# Nanobody substitutions against 4-carboxymuconolactone decarboxylase

The target is a bacterial enzyme, 4-carboxymuconolactone decarboxylase. The site is largely helical, combining the start of the chain and its first helix with a stretch of helix and loop further along the sequence.

Target sequence: MNEKERHELGMQHRRAVLGDAWVDRATGNLNDFNREFQDLITRYAWGEIWSRPGLDRKTRSCMVLATCIALGRWEEFRLHVRGAFNNGLTQDEVKEVILQSAIYAGVPAANTAIHHAQAVISELNPPP

The binder is a nanobody of 112 residues, with this starting sequence: EVQLVESGGGLVQAGGSLRLSCVASGITFNNGLMAWYRQPPGNERDWVATILKKYTVSADSVKGRFTVSRDNAKNTLYLQMNSLEPEDTATYYCWDDDGNIWGQGTLVTVSS

Folding the sequences together gives this model.
Amino acid sequence: MNEKERHELGMQHRRAVLGDAWVDRATGNLNDFNREFQDLITRYAWGEIWSRPGLDRKTRSCMVLATCIALGRWEEFRLHVRGAFNNGLTQDEVKEVILQSAIYAGVPAANTAIHHAQAVISELNPPP
Amino acid sequence: EVQLVESGGGLVQAGGSLRLSCVASGITFNNGLMAWYRQPPGNERDWVATILKKYTVSADSVKGRFTVSRDNAKNTLYLQMNSLEPEDTATYYCWDDDGNIWGQGTLVTVSS
């Protein structure tokens, strides 16, 4: 796979997971300072890792959510709760990820994750 | 159980066309991530084309010649292959991200 192909596949995944509106806004914010970094993310996070067949997208979303909880990456956590629903996770499955994270990342981090997830769920009104 | 079954392969002359089908059974798939891969004789499996929701992407080697599409009502993924070249000779595999399911493959042979 060449770099052009990786970027195109990356944009496909990015739009499917994060939504067209979010990606269009991020693209509109590109400038000389951030372009190379955004291209790196598009190519290698979305085009290389997310496109690999070894784990399905639901499993990858669970891993991202848990990692964000453990590291306190709340902006990315909220973004990826939206992404998880777009990848087919249910509210109950997001709850299970947070419960599992309470054991290995700690109860205070999981408590914060509950509040962020509830906010996203309230905004989206997804099926139970 | 979920199964993917490819069909439509065969022997074709260079410059010809084939349409591959991949029918899913056991579950309704719709807007999920699916792809076509191919394995040339004696080589590793290569990515051909991907569909996810409305978005499609194809490898540069097949861009403009191959088109991936999907009919969710029929649980069928398609690969329309035009202007076939001997280098396109391979076993073509359908893949579904949900459950990491692979089909058994359909052989395409392109003679010069």

Numbering runs sequentially along each chain and follows no antibody scheme. Every verdict on binding, like every structure, comes from computation rather than measurement. Each round alters the working design, meaning the best design so far.

## Round 1

How do Lys53Glu, Tyr55Arg and Asp97Leu together affect the binder's recognition of the target?

Predicted recognition suffers, so the starting design stays. Binder Tyr55 in CDR2 originally hydrogen-bonds to target Gln12 and Asp20, while Asp97 in CDR3 forms a salt bridge with target Arg57. Leucine cannot supply that charge, but the variant has no reliable pose, and no single substitution can be blamed.

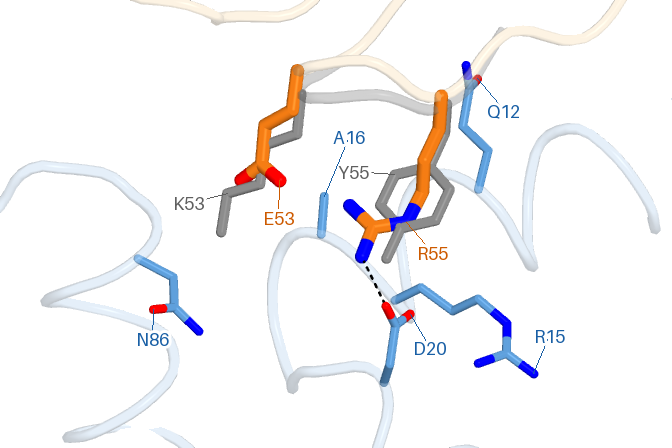
Tyr55Arg and Lys53Glu near target Gln12, Ala16 and Asp20, with old side chains gray, new ones orange and target residues blue. Throughout, dashed lines are the polar contacts of just the one model drawn; only those that persist from model to model count as bonds in the text.

## Round 2

How should the Asp97Glu variant be ranked against the working design?

About level in predicted binding, and it is not adopted. Glutamate gives up aspartate's packing against target Asp56 and Arg57 and its hydrogen bond to the Arg57 backbone, yet keeps the salt bridge. This suggests that negative charge matters more here than exact side-chain length.

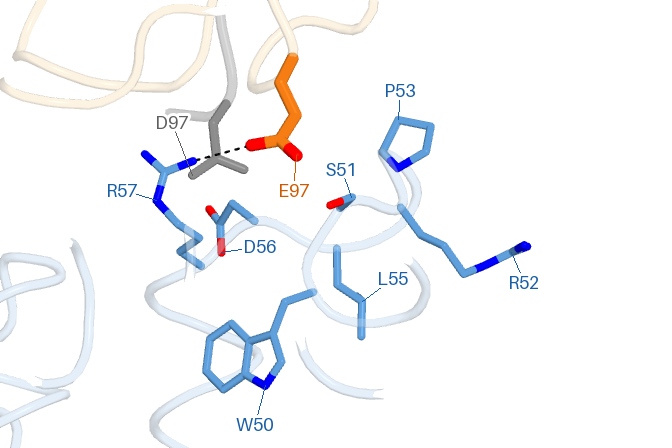
Asp97Glu beside target Pro53, Asp56 and Arg57.

## Round 3

Which binds more strongly, the working design or a variant with Gly32Glu, Thr50Ser and Lys53Asn?

The working design is predicted to, and it stays. Its Gly32 has no steady contact, its Lys53 only grazes target Ala16, and its Thr50 rests against target Leu9 and Gln12. Serine removes a methyl group from that contact, but the variant cannot be placed with confidence, leaving the cause open.

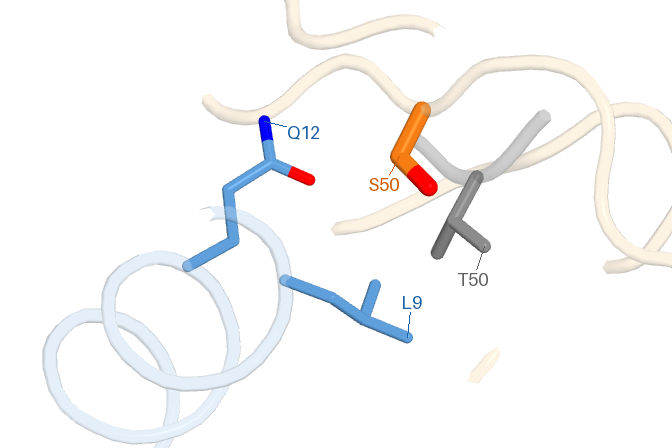
Thr50Ser beside target Leu9 and Gln12.

## Round 4

Do Leu52Tyr, Val57Leu and Ser58Trp add up to a gain in affinity?

No, they reduce predicted affinity and are dropped. In the working design, Leu52 lies against target Gln12 and Ala16, Val57 meets target Glu8 and Gln12, and Ser58 just reaches that same Glu8. All three replacements are larger, so crowding against the helix is plausible, though there is no trustworthy pose to confirm it.

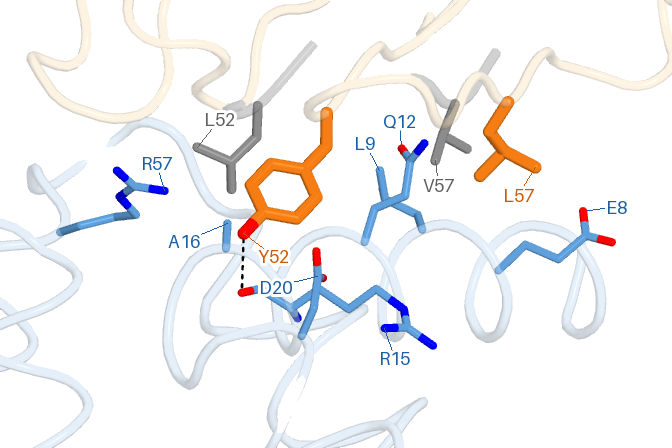
Leu52Tyr and Val57Leu near target Glu8, Gln12 and Ala16.

## Round 5

True or false: with Thr50Arg, Lys54Leu and Tyr55Val, the binder is expected to bind as well as the working design.

False; predicted binding is far weaker, and the set is discarded. Binder Lys54 has no steady contact to lose. Arginine puts a long, charged chain where threonine meets target Leu9 and Gln12, and valine lacks a hydroxyl to offer target Asp20. Either could hurt, but the variant's placement is too uncertain to tell.

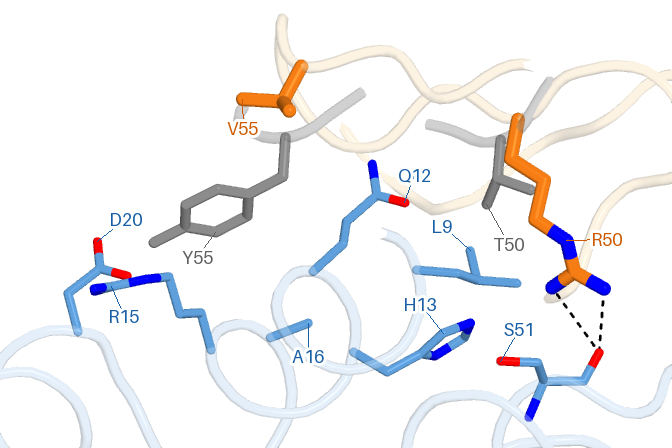
Thr50Arg and Tyr55Val near target Leu9, Gln12 and Asp20.

## Round 6

Is Leu33Trp an improvement or a regression in binding?

A predicted improvement, and it enters the working design. Leucine at this CDR1 position touches target His13 and Arg57. Tryptophan keeps both and extends to target Ser51 and Arg52, while binder Tyr37 gains contact with target Pro53. The broad indole ring probably fills more of the space between the two parts of the site.

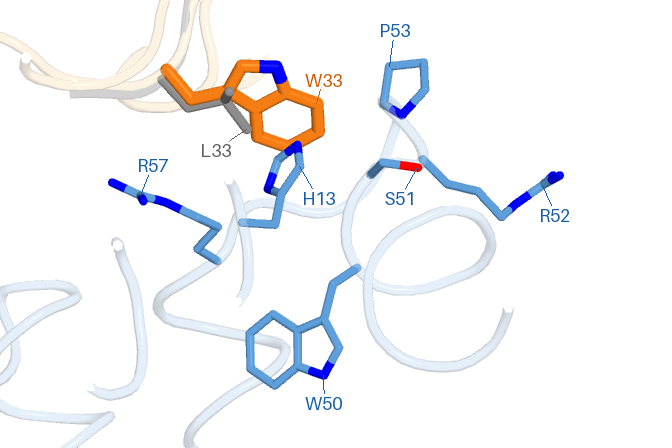
Leu33Trp among target His13, Ser51, Arg52 and Arg57.

## Round 7

What effect does Asn100Leu have on recognition of the target?

Modelled recognition suffers, so asparagine stays. It only brushes target Gly54, Leu55 and Asp56, whereas leucine settles against them. However, binder Asp97 loses its salt bridge and packing with target Arg57, and binder Tyr37 leaves target Pro53. The local gain in CDR3 seems to cost more valuable contacts nearby.

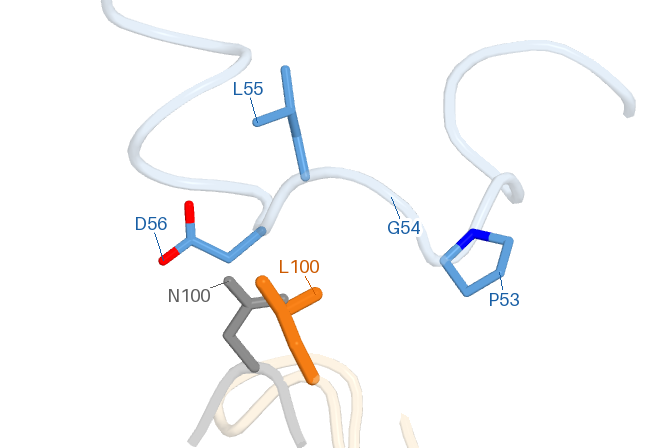
Asn100Leu beside target Gly54, Leu55 and Asp56.

## Round 8

Where does a variant with Phe29Ile, Thr50Gln and Tyr55Gln rank against the working design?

Above it in predicted binding, and all three substitutions carry forward. Binder position 29 makes no steady contact before or after. Gln50 keeps threonine's contact with target Leu9 and adds hydrogen bonds to target Gln12 and His13. Gln55 gives up tyrosine's contacts with target Arg15 and Asp20, but stays against target Gln12 and forms a backbone hydrogen bond to it.

Elsewhere, binder Trp47 loses target Glu5, and binder Lys53 loses target Ala16. The longer reach of the Gln50 amide may outweigh these losses, but its contribution is not isolated.

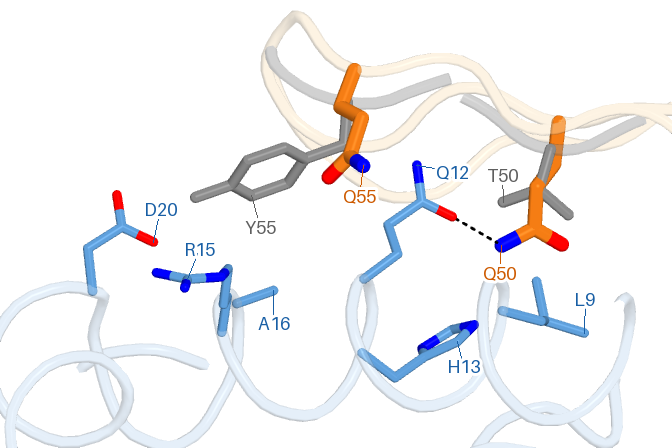
Tyr55Gln and Thr50Gln near target Leu9, Gln12, His13 and Asp20.

## Round 9

Rank Val57Ala against the working design: which binds more strongly?

The working design does, by prediction, and keeps its valine. Valine spans target Glu8 and Gln12, while alanine reaches only Glu8. Binder Gln55 also loses its hold on target Gln12, although neighbouring Thr56 picks up a backbone hydrogen bond there. Valine's extra methyl groups probably help seat CDR2 on the helix.

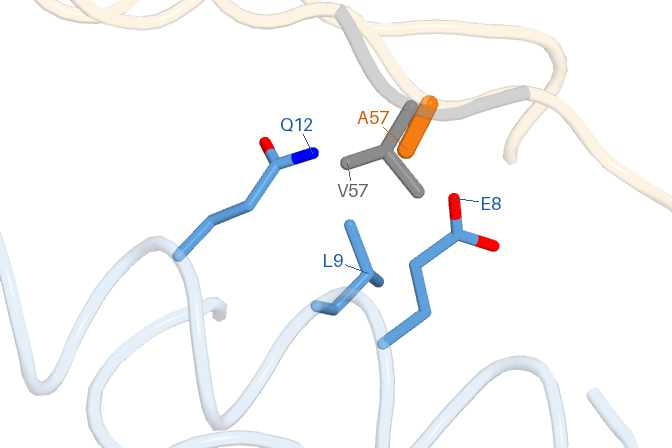
Val57Ala beside target Glu8, Leu9 and Gln12.

## Round 10

Is Asp98Ser a gain-of-affinity substitution?

No, predicted affinity is essentially unchanged, and aspartate stays. Neither residue makes steady contact with the target from this CDR3 position, which may explain why removing the charge matters so little.

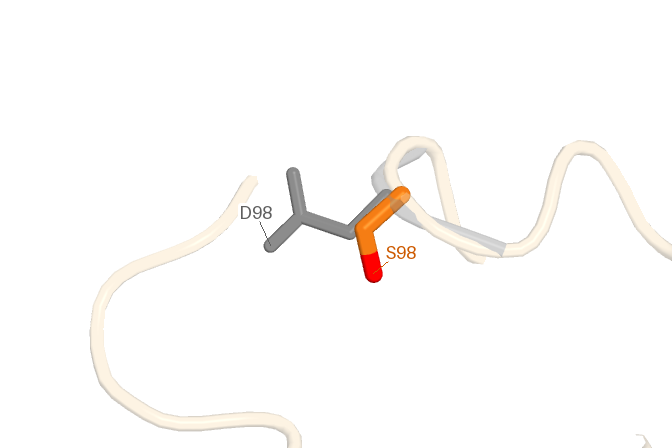
Asp98Ser, with no target residue near enough to be drawn.

## Round 11

True or false: with Asp97Asn, predicted binding differs from that of the working design.

True; it is computed to be far weaker, and aspartate is retained. Asparagine still touches target Asp56 and hydrogen-bonds to the backbone of target Arg57, but loses the salt bridge and packing with that arginine. Binder Asn100 also loses target Asp56. Since the longer, charged glutamate is tolerated and the similarly sized, neutral asparagine is not, charge appears to be the key.

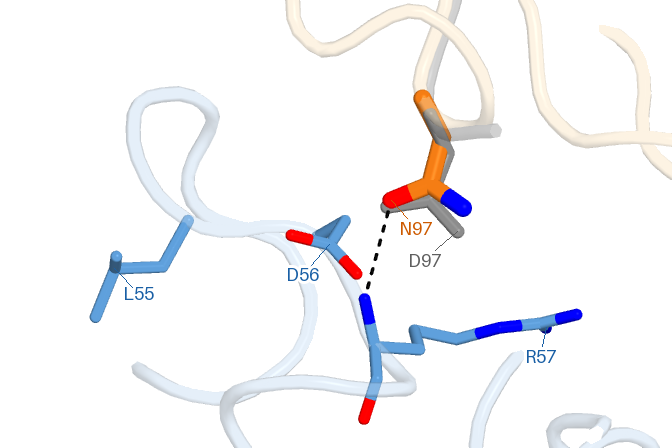
Asp97Asn beside target Leu55, Asp56 and Arg57.

## Round 12

In terms of binding, is Leu52Gln an improvement or a regression?

A large predicted regression, so it is set aside. Leucine fits against target Gln12, His13 and Ala16. Glutamine hydrogen-bonds to target Gln12 and Arg57 but loses the His13 and Ala16 contacts, and binder Gln55 stops packing against target Gln12. New hydrogen bonds apparently cannot replace nonpolar packing here, perhaps because an amide must shed water to form them.

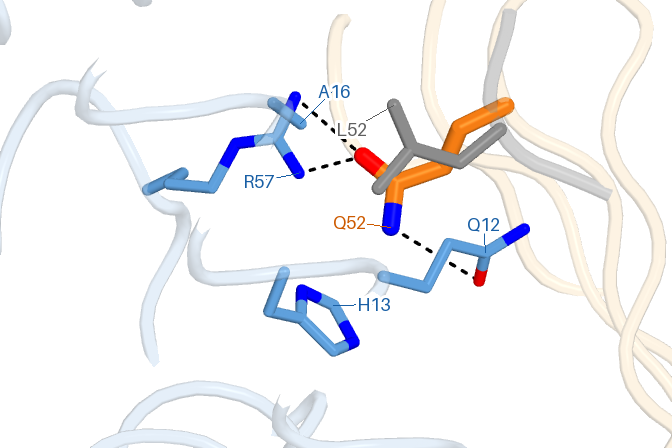
Leu52Gln among target Gln12, His13, Ala16 and Arg57.

## Round 13

How does Val57Arg affect the binder's recognition of the target?

Predicted recognition suffers greatly, and valine stays. Arginine might seem a partner for target Glu8, but no dependable pose emerges. Taken with the alanine result, this suggests that the space against target Glu8 and Gln12 suits a compact, nonpolar side chain of about valine's size.

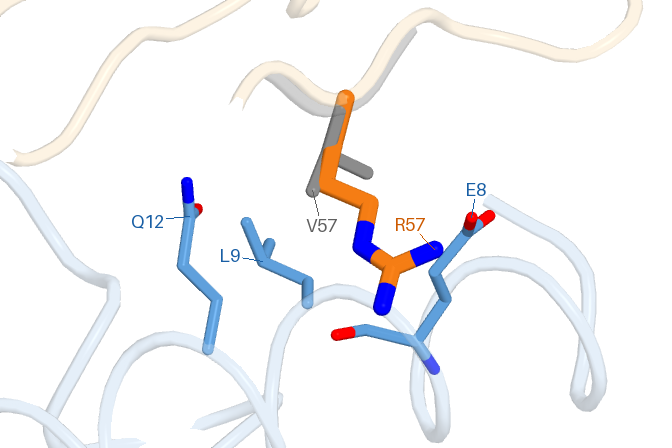
Val57Arg laid onto the earlier design's pose, near target Glu8, Leu9 and Gln12.

## Round 14

How should a variant with Gln50Trp, Gln55Asn and Trp95Leu be ranked against the working design?

Far below it in predicted binding, so none is kept. The substitutions replace the amide that bonds to target Gln12 and His13, shorten another side chain resting on Gln12, and remove the CDR3 ring that lies against target Pro53 and bonds to its backbone. The variant's pose is unresolved, and these effects cannot be separated.

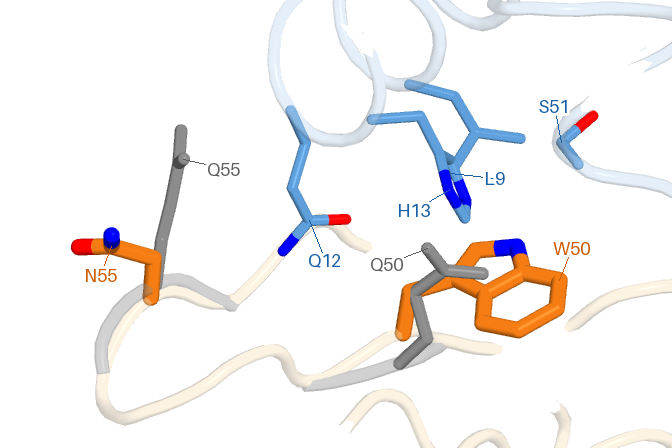
Gln50Trp and Gln55Asn laid onto the earlier design's pose, near target Leu9, Gln12 and His13.

## Round 15

Which binds more strongly, the Ala59Pro variant or the working design?

The working design, by a wide predicted margin, and it stands. Both alanine and proline only skim target Glu5, so the contacts do not explain the result. Proline restricts the backbone and lacks an amide hydrogen, which might disturb this end of CDR2.

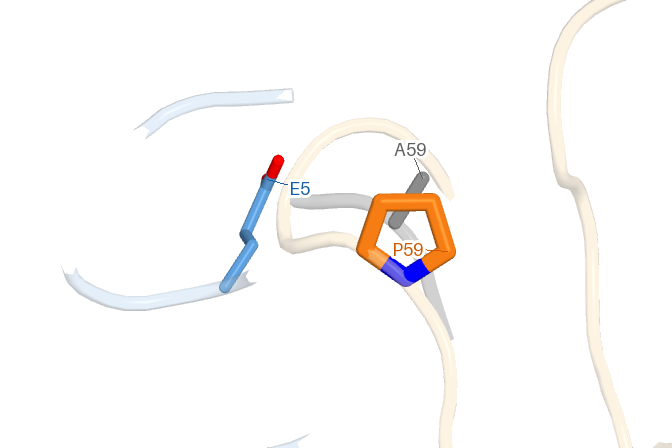
Ala59Pro beside target Glu5.

## Round 16

Is Lys53Met a gain-of-affinity substitution?

No, it reduces predicted affinity and is not kept. Lysine at this CDR2 position has no steady target contact. Methionine makes a glancing one with target Ala16, and binder Val57 gains contact with target Leu9. These small additions do not account for the decline.

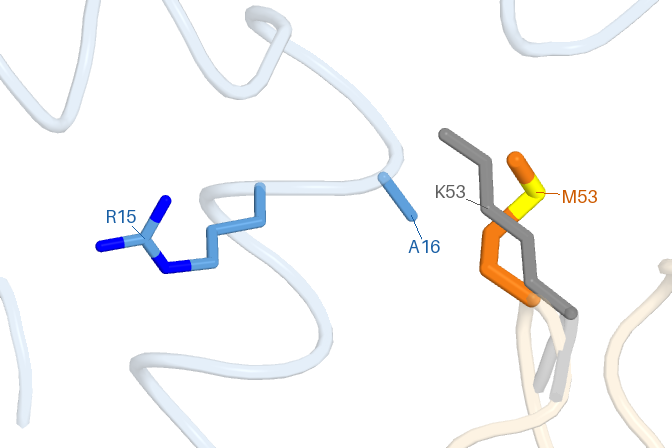
Lys53Met near target Arg15 and Ala16.

## Round 17

True or false: with Trp33Ser, the binder is expected to bind as well as the working design.

False; predicted binding is far weaker, so tryptophan stays. Serine is too small to cover target His13, Ser51, Arg52 and Arg57 as the ring does, and the variant has no convincing pose. With leucine also ranking below tryptophan, a broad side chain appears valuable here.

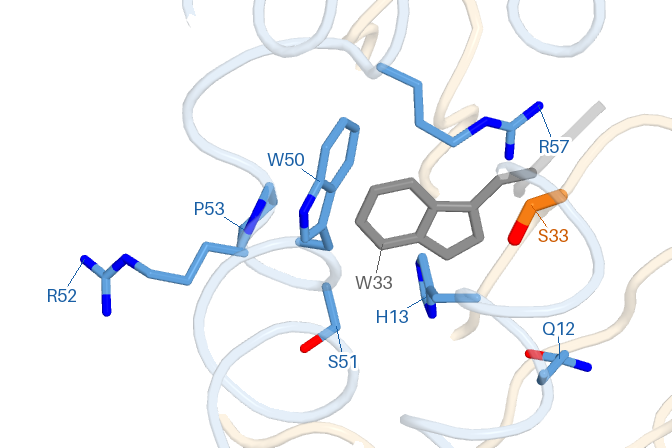
Trp33Ser near target His13, Ser51, Arg52 and Arg57.

## Round 18

Is Leu52Ile an improvement or a regression over the working design?

An improvement in predicted binding, and it is adopted. Isoleucine meets target Gln12, His13 and Ala16 just as leucine does, so the contacts alone do not explain the gain. Branching closer to the backbone may give a better fit while keeping the position nonpolar.

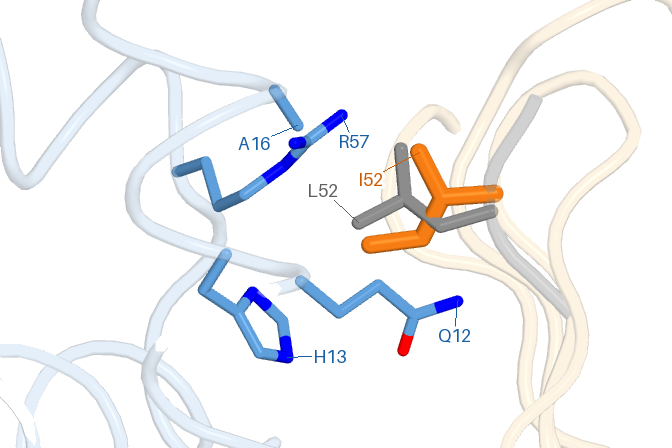
Leu52Ile among target Gln12, His13, Ala16 and Arg57.

## The resulting design

The best design overall carries Phe29Ile, Leu33Trp, Thr50Gln, Leu52Ile and Tyr55Gln. Its predicted binding is far better than the starting design's, and its interface is modelled with confidence.

Final sequence: EVQLVESGGGLVQAGGSLRLSCVASGITINNGWMAWYRQPPGNERDWVAQIIKKQTVSADSVKGRFTVSRDNAKNTLYLQMNSLEPEDTATYYCWDDDGNIWGQGTLVTVSS

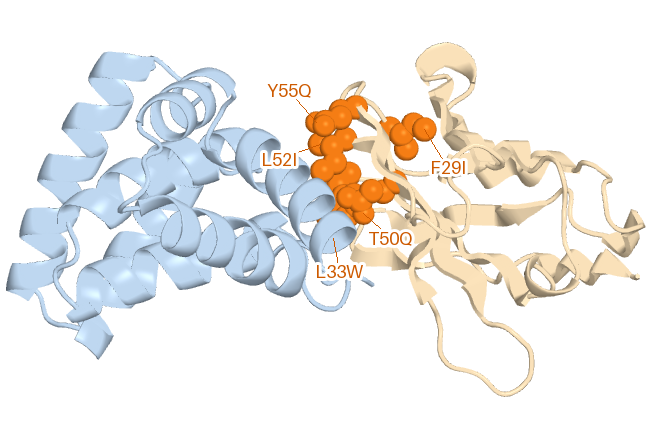
The whole final complex, with the target pale blue, the binder pale orange and side chains that differ from the start as orange spheres.

## What this target wants from a binder

The predictions favor a broad aromatic side chain at binder position 33, covering target His13, Ser51 and Arg57, and a negative charge at binder position 97 to pair with that arginine. Along the target's first helix, they favor branched, nonpolar binder residues: isoleucine at 52 and valine at 57. Glutamines at binder positions 50 and 55 make hydrogen bonds around target Gln12, although their benefit is seen only together with Phe29Ile.

Other binder residues complete the modelled interface without having been tested alone. Tyr37, Trp95 and Trp102 gather around target Pro53, Trp47 meets target Met1 and Leu9, Asp60 bonds to target Asn2 and Glu5, and Lys63 pairs with target Glu8.

On the binder, the predictions argue against neutralising position 97, shrinking 33, making 52 polar, or moving 57 far from valine's size. They also disfavor proline at 59, methionine at 53 and leucine at 100. A new contact appears to be a poor trade when it costs the salt bridge to target Arg57 or the nonpolar packing along the helix.